# Designing a minibinder for the SOUL heme-binding protein

The target is the SOUL heme-binding protein from Rhodospira.

Target sequence: MAGSQILGDRSGTEEPAYTVQARLGEAMEIRRYGERVAVETDMGDGGGRPFMRLYDYITGANTGTRKIAMTVPVAMEPEEGATIAMTTPVEMANKPGQARFIRFMLPADYTIDTAPQPTNPRVRLVALPAQDVAVRRFSGWRSTPSERRNTRILRDRLAHSDWRASGPPVTWVYDPIWTVPFLRRNEIAIPVDRASAANDAADAGAKVSAGQ

Starting binder: QIPLDIYVDKNGIVTIKLGDVTVIFDPNDRKLTKEQKREIRKFIKLAKENVDKDLEIVVYYYGDGDDPKEVPDDSIDEVDLFRLLKYLDALLD

Modelled complex:
């Protein structure tokens, strides 16, 4: 399978690197993402609060780690907060009433060990493992019916492929709201595993019994 | 609820209104005037001060027609606010 690495959009905003593992049809493909570091917060308190916590994190509500601090006595003061470039996409669960987290990936040059620590206890750094993801791109206004329709199309296509869903769908949002609708990049993303792994048929995450 | 109104005109110029703050910019023009930067700073500050209140986000898009079209309510959420804030903050640099 030949893959390609896609870099950020016209705005110069970084997105996580991936290779294309398979094409499933028009605007649908399997991508392989490597390990990534994300920052996330729960959405339990509603409104704009979760998003503002992440905004605060990327604009300075964090403490850095530096080598000099590692070479001095344990009670070293944390570095002042760093400004972190925003990446695309922003990820949310797209099921009604099921959004539990909002997250986005940190730039690729951060690791779980080098990313600045959040100062807000509701903000977490998460190491995400390498993962195959089925993706369907769509444009136009992002709405609940549009997300549901595109999720259904992707699931139907997966049912006729060598890949099986291994987690819930999410929506990836790449553009600000002023982008002309026909030019917008919205994606449904579903984590998947290849159904035909020979020695782990009981452990195949995407292998759903055909009778179910 | 505090209204946050966003207008996108047929030339792609964006106008954002929150309280008595008005930000106007062209997303395709990277250079900002001192006045635009000042209003952006005021907007970010005001949005942060009101994060605990429900912001009512309404977006109007002026396509090639005469009348603005309101973007459907279910296509706008707090992700759009987060990206707006970060985008504007990046313009200040």
């Amino acid at each position: 399978m030949a893959g390609s690495q896609i870099l950020g959009d016209r705005s110069g905003t970084e997105e996580p690197a991936y290779t294309v593992q398979a094409r499933l049809g028009e605007a649908m493909e399997i991508r392989r993402y490597g390990e990534r570091v994300a920052v996330e917060t729960d959405m339990g308190d509603g409104g704009g609060r979760p998003f503002m916590r992440l905004y605060d994190y990327i604009t300075g509500a964090n403490t850095g780690t530096r080598k000099i601090a590692m070479t001095v006595p344990v009670a070293m003061e944390p570095e002042e907060g760093a400004t972190i470039a925003m990446t695309t996409p922003v990820e949310m669960a797209n099921k009604p009433g099921q959004a539990r987290f909002i997250r986005f990936m940190l730039p690729a040059d951060y690791t779980i060990d080098t990313a600045p620590q959040p100062t807000n206890p509701r903000v977490r750094l998460v190491a995400l493992p390498a993962q195959d993801v089925a993706v369907r791109r769509f444009s136009g206004w992002r709405s609940t019916p549009s997300e549901r329709r595109n999720t259904r199309i992707l699931r139907d296509r997966l049912a006729h492929s060598d890949w099986r869903a291994s987690g819930p769908p999410v929506t990836w949002v790449y553009d600000p709201i002023w982008t002309v609708p026909f030019l917008r990049r919205n994606e449904i993303a579903i984590p998947v595993d290849r159904a035909s792994a020979a020695n782990d048929a009981a452990d195949a995450g995407a292998k759903v019994s055909a009778g179910q | 609820q505090i209204p946050l109104d966003i207008y996108v005109d047929k030339n792609g110029i964006v106008t954002i209104k929150l309280g008595d703050v008005t930000v106007i910019f062209d997303p395709n023009d990277r250079k900002l005037t001192k006045e635009q930067k000042r209003e952006i700073r005021k907007f970010i500050k005001l949005a942060k001060e009101n994060v605990d209140k429900d912001l009512e986000i309404v977006v109007y898009y002026y396509g090639d027609g005469d009348d603005p079209k309101e973007v459907p309510d279910d296509s706008i959420d707090e992700v759009d606010l987060f990206r707006l804030l970060k985008y504007l903050d990046a313009l200040l640099d």

All structures and binding changes here are computed predictions, unconfirmed by measurement.

## The binder's strands and loops

The binder's Val8 rests against the target's Trp178. Assuming the Val8→Pro variant were built, would it be predicted to beat the starting design? Most likely, yes, and the swap is kept. Proline retains that contact and adds the target's Ile6, while the binder's Val14 and Pro27 reach target Ile6 and Gln5. Its compact ring may help the target's N-terminal segment settle against the binder.

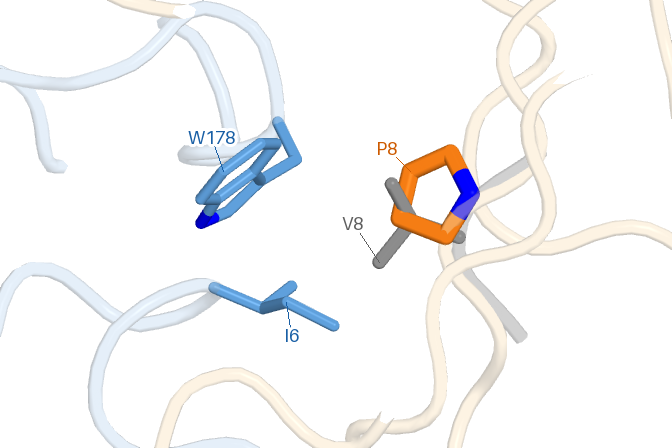
Val8→Pro beside target Ile6 and Trp178, with the old binder laid onto the new pose and the old side chain gray, the new one orange and target residues blue. Here and below, any dashes link polar atoms that lie close in one sampled model; only those that persist from model to model count as bonds in the text.

The binder's Lys48 pairs with target Asp56, Tyr61 hydrogen-bonds to target Arg184, and Phe82 sits among target Phe51, Leu54, Tyr55 and Ile58. Should Lys48→His/Tyr61→Phe/Phe82→Tyr be considered a predicted gain in binding? No, it loses binding relative to the best design so far. No reliable bound arrangement emerges. Losing a charge, removing one hydroxyl or burying another could each be responsible.

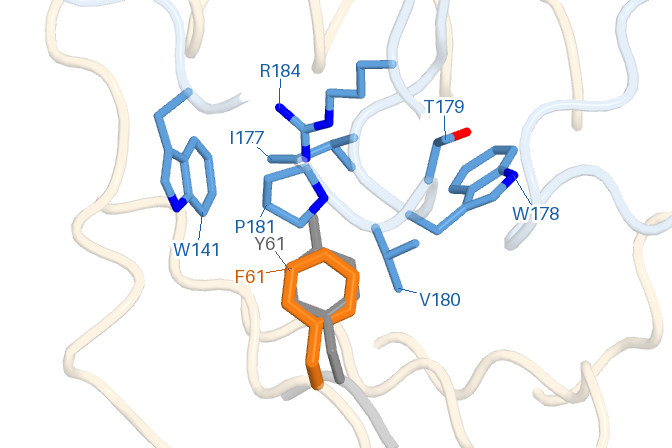
Tyr61→Phe with target Trp141, Ile177 through Pro181, and Arg184.

The binder's Ile6 touches target Ile177, Tyr61 lies along target Trp178, Val180 and Pro181, and Asp77 forms a salt bridge with target Arg142. Suppose someone swapped in Ile6→Thr/Tyr61→Trp/Asp77→Tyr. Would that be a predicted upgrade? No, a large downgrade. The binder's placement becomes uncertain, so contacts cannot explain the result, though tyrosine could not preserve the salt bridge.

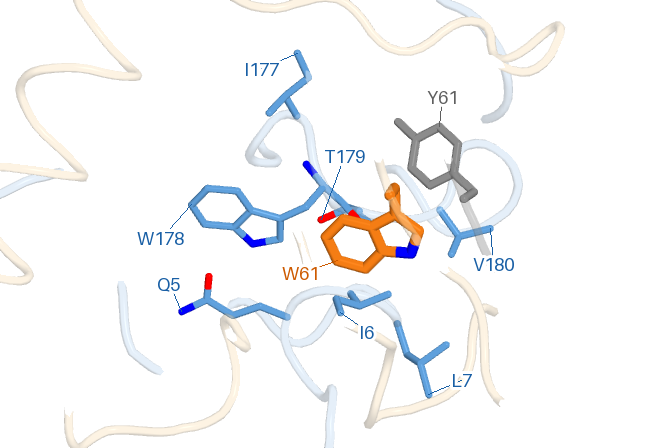
Tyr61→Trp laid onto the earlier design's pose, near target Gln5 through Leu7 and Ile177 through Val180.

## The second helix and its surroundings

The binder's Arg83 hydrogen-bonds to the target backbone from Val173 to Asp175, Tyr87 touches target Met86, Pro176 and Trp178, and Asp89 meets target Tyr55 and Thr59. Suppose Arg83→Leu/Tyr87→His/Asp89→Asn were present. Would the model make this a poorer binder? No, a far better one, and all three swaps carry forward. Leu83 gives up the hydrogen bonds and nestles against target Val90 and Val173; His87 keeps the same partners, and Asn89 keeps Tyr55. Leucine may suit the valines better than a partly buried charge does, but the credit is shared.

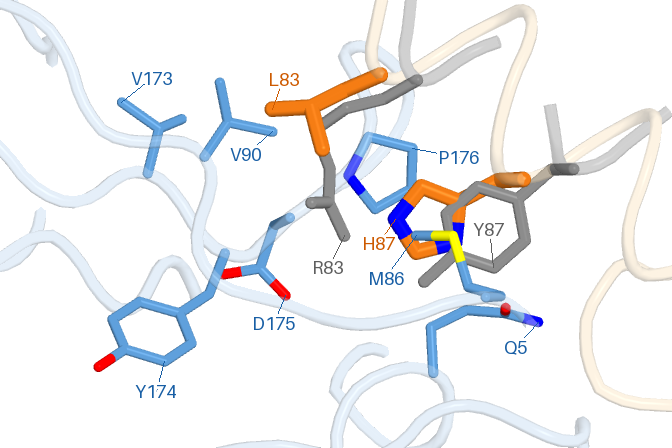
Arg83→Leu and Tyr87→His with target Met86, Val90 and Val173 through Pro176.

The binder's Asn28 grazes target Arg10, Glu78 touches target Gly47 and Phe51, and Lys86 reaches target Ile58, Met86 and Thr87. If Asn28→Asp/Glu78→Asp/Lys86→Ala were built, would it be expected to outbind the best design so far? Most likely, yes, so it takes over. Asp28 hydrogen-bonds to the backbone of target Gln5, Asp78 adds target Gly48, and Ala86 keeps only Met86. A firmer hold on the target's N-terminal segment may outweigh Asp28's proximity to the like-charged target Asp9.

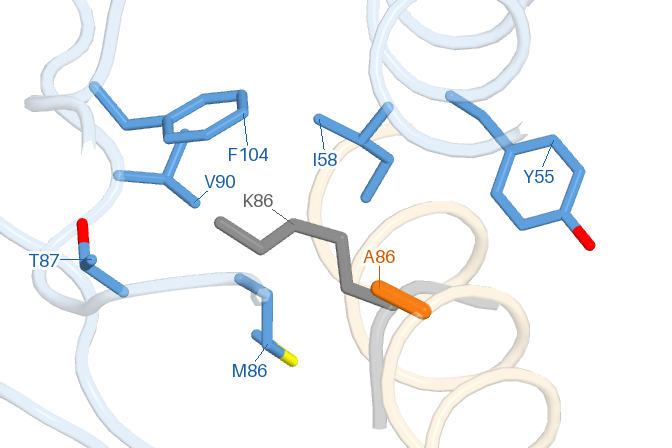
Lys86→Ala with target Tyr55, Ile58, Met86, Thr87, Val90 and Phe104.

The binder's Asp28 now lies against target Ser4 and Gln5, Lys48 pairs with target Asp56, and Tyr62 brushes target Ile6. Does Asp28→Trp/Lys48→Leu/Tyr62→His count as a computed gain in binding? No, it loses heavily. Trp28 moves to target Asp9 and Arg10, Leu48 touches target Tyr55, and His62 finds no lasting partner. The vanished salt bridge and Gln5 hydrogen bonds are plausible causes.

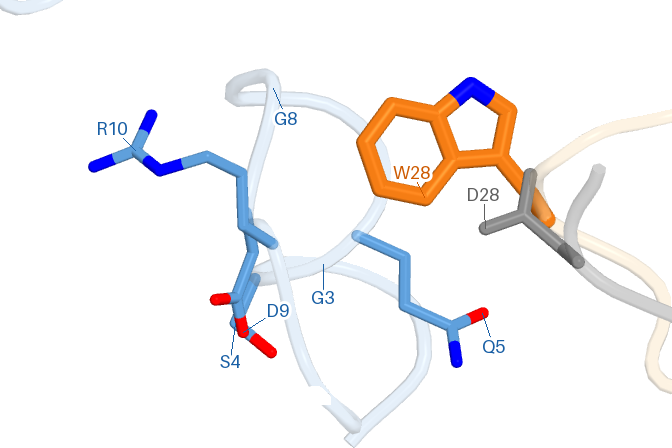
Asp28→Trp with target Gly3 through Gln5 and Gly8 through Arg10.

The binder's Phe82 fills a pocket of target Phe51, Leu54, Tyr55, Ile58, Val90 and Phe104. Suppose someone introduced Phe82→His alone. Would predicted binding be upgraded? No, sharply downgraded. Histidine stays in the pocket but loses Ile58 and Val90. Its smaller, polar ring probably fits this oily cavity poorly, and here the effect belongs to a single swap.

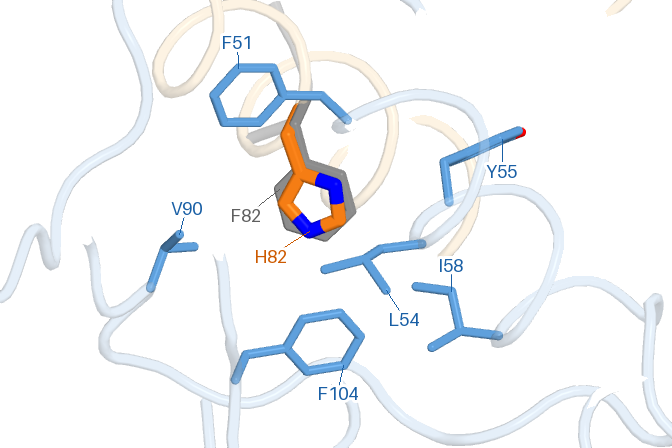
Phe82→His among target Phe51, Leu54, Tyr55, Ile58, Val90 and Phe104.

The binder's Arg30 has no stable partner, Leu83 touches target Val90 and Val173, and Leu84 touches target Trp178. With Arg30→Tyr/Leu83→Gln/Leu84→Phe present, would the binder be predicted to weaken? Yes, greatly. Tyr30 stays free, Gln83 hydrogen-bonds to the Val173 backbone, and Phe84 adds target Ile177. Like step 4, this suggests that position 83 benefits more from nonpolar packing than from hydrogen bonds, although Phe84's bulk could also matter.

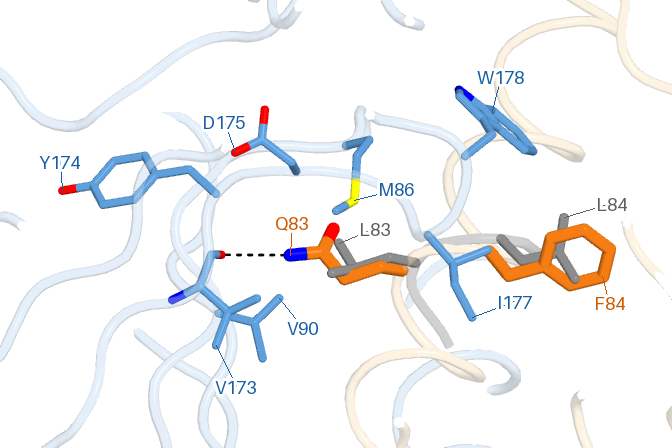
Leu83→Gln and Leu84→Phe with target Met86, Val90, Val173 through Asp175, Ile177 and Trp178.

The binder's Leu84 and His87 both touch target Trp178, while Leu85 meets target Met52 and Tyr55. Assuming Leu84→Arg/Leu85→Trp/His87→Leu were built, would it be expected to beat the best design so far? Probably not; it would fall far short. The model finds no dependable way to dock it. Added charge and bulk may disrupt the helix's close fit, but that is conjecture.

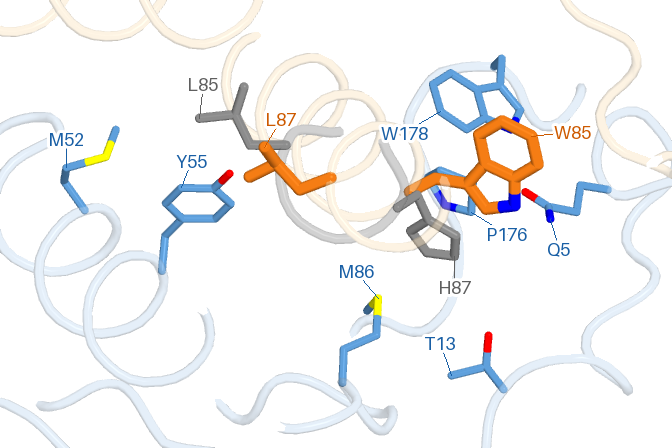
Leu85→Trp and His87→Leu laid onto the earlier design's pose, near target Met52, Tyr55, Met86, Pro176 and Trp178.

## Interface edges and core

The binder's Arg41 makes no consistent contact, Ile76 and Asp80 touch target Ile177, and Asp80 also pairs with target Arg142. Should Arg41→Glu/Ile76→Leu/Asp80→Ser be considered a predicted gain? No, it loses binding. Glu41 remains unengaged, and Leu76 and Ser80 still meet Ile177, leaving the broken salt bridge as the likeliest cause.

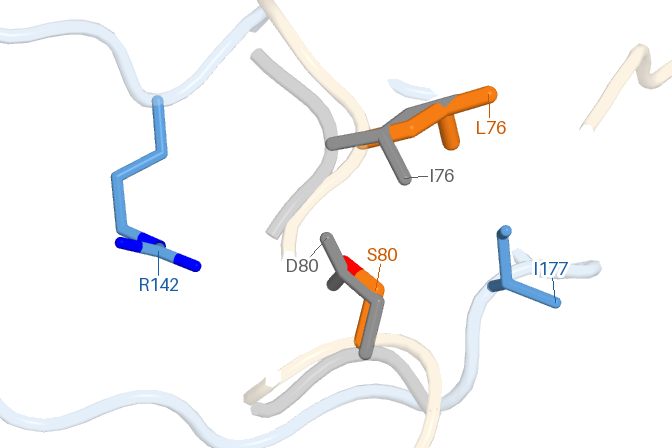
Asp80→Ser and Ile76→Leu with target Arg142 and Ile177.

The binder's Pro27 and Asp28 hydrogen-bond to target Gln5, and Tyr62 skims target Ile6. Suppose someone swapped in Pro27→Met/Asp28→Glu/Tyr62→Gln. Would the model call it an upgrade? No, a steep downgrade. Met27 touches only target Trp178, while Glu28 and Gln62 have no steady partners. As in step 6, the binder's Pro8 and Val14 release target Ile6, suggesting that the hold on the N-terminal segment matters.

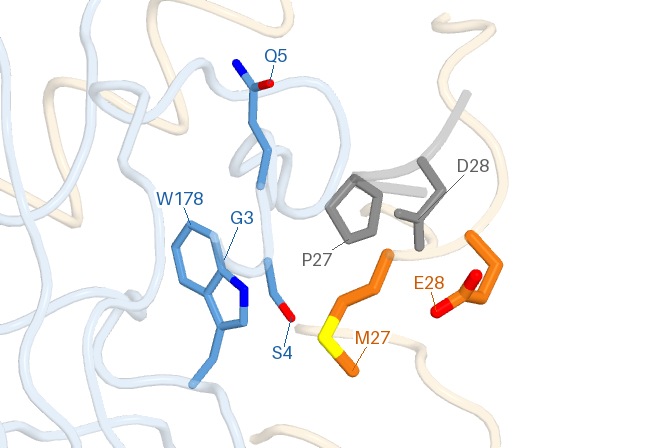
Asp28→Glu and Pro27→Met with target Gly3 through Gln5 and Trp178.

The binder's Val23 and Lys69 have no regular target contacts, while Val79 touches target Phe51, Val90, Met92 and Val173. Suppose Val23→Ala/Lys69→Gln/Val79→Ala were present. Would predicted binding be poorer? No, better, and these swaps are kept. Ala23 and Gln69 remain unengaged. Ala79 loses Phe51, but the binder's Leu81 picks it up and Asp78 reaches target Met43. The smaller side chain may let the helix seat more comfortably, though no variant isolates it.

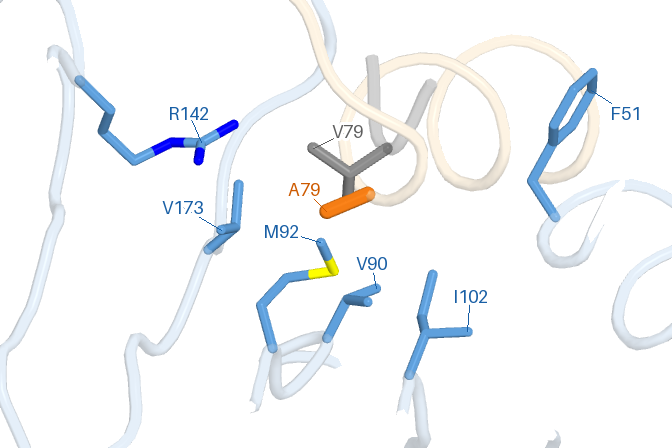
Val79→Ala with target Phe51, Val90, Met92, Ile102, Arg142 and Val173.

The binder's Pro8 touches target Ile6 and Trp178, Phe82 occupies its pocket, and Asn89 meets target Tyr55 and Thr59. If Pro8→Arg/Phe82→Asp/Asn89→Phe were built, would it be predicted to beat the best design so far? Probably not; it would trail badly. No trustworthy complex emerges. Given the histidine result, a charge in the Phe82 pocket is a natural suspect.

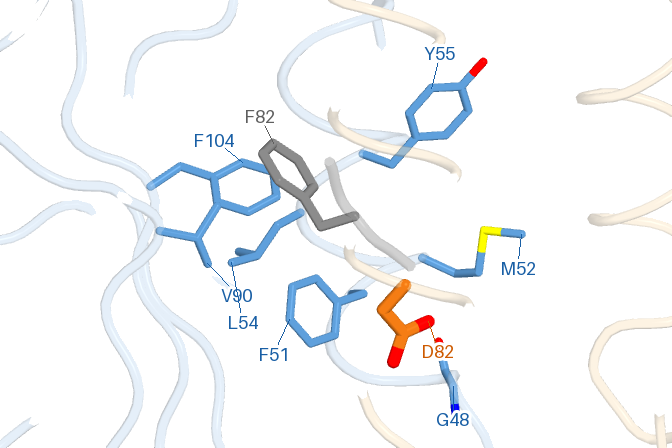
Phe82→Asp with target Phe51, Met52, Leu54, Tyr55, Val90 and Phe104.

The binder's Arg30 grazes target Gly12, Tyr61 lies between target Trp141 and Pro181 while hydrogen-bonding to Ile177 and Arg184, and Leu85 touches target Phe51, Met52 and Tyr55. Is Arg30→Gln/Tyr61→Arg/Leu85→Ile a predicted gain in binding? No, a loss. Ile85 keeps its partners, but Gln30 and Arg61 hold none. Losing tyrosine's ring and hydrogen bonds probably matters most.

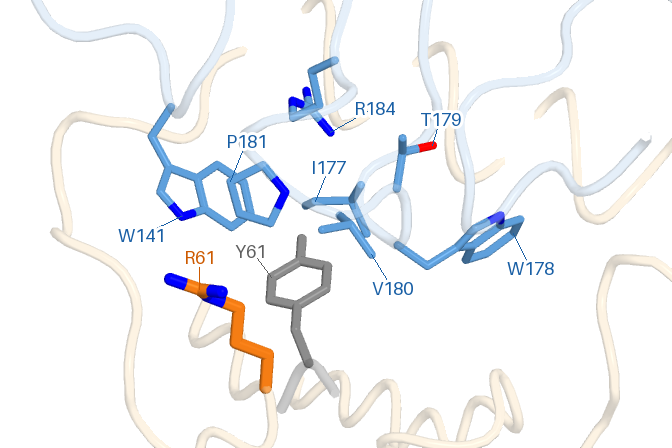
Tyr61→Arg with target Trp141, Ile177 through Pro181, and Arg184.

The binder's Val14 touches target Ile6 and Trp178, Leu81 touches target Phe51, and Leu88 touches Trp178. Suppose someone swapped in Val14→Leu/Leu81→Arg/Leu88→Phe. Would that be a predicted upgrade? No, a major downgrade. Arg81 and Phe88 keep their partners, but Leu14 loses Ile6, the binder shifts, and its Pro8 and Phe25 leave Trp178. Larger side chains may crowd the space around that tryptophan.

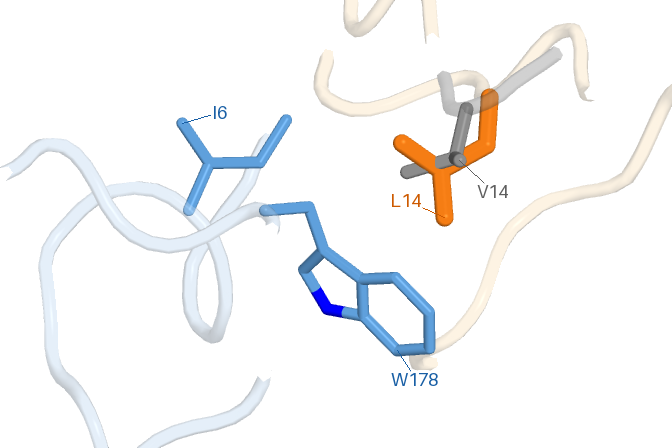
Val14→Leu with target Ile6 and Trp178.

## What this target wants

The best design overall comes from step 12 and carries the swaps of steps 1, 4, 5 and 12. It is predicted to bind far better than the start, with a confidently modelled interface.

Final binder: QIPLDIYPDKNGIVTIKLGDVTAIFDPDDRKLTKEQKREIRKFIKLAKENVDKDLEIVVYYYGDGDDPQEVPDDSIDDADLFLLLAHLNALLD

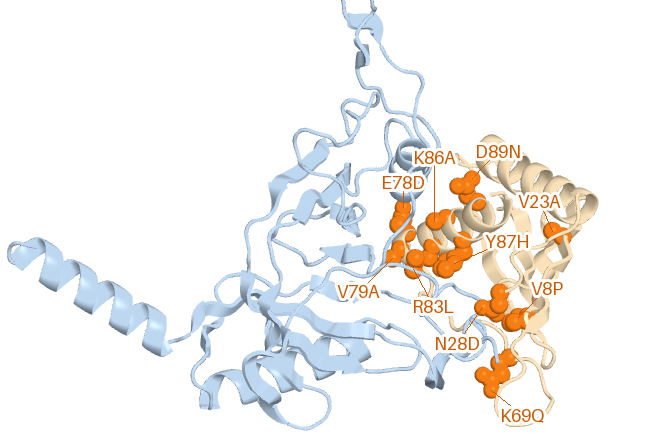
The final complex, with the target pale blue, the binder pale orange and side chains that differ from the start as orange spheres.

The predictions favor a nonpolar core on the binder's second helix: Phe82 in the pocket by target Phe51 and Tyr55, with small Ala79 and aliphatic Leu83 against target Val90 and Val173. Around target Trp178 they favor the close fit of binder Pro8, Val14, Phe25, Leu84, His87 and Leu88.

At the edges, they favor binder Tyr61 for its ring and hydrogen bonding, Pro27 and Asp28 against target Gln5, Lys48 opposite target Asp56, and Asp77 and Asp80 opposite target Arg142.

They disfavor polar replacements at binder positions 82 and 83, extra bulk around target Trp178, and broken salt bridges. Among these cautions, only the one for position 82 rests on an isolated swap; the others are inferred from combinations.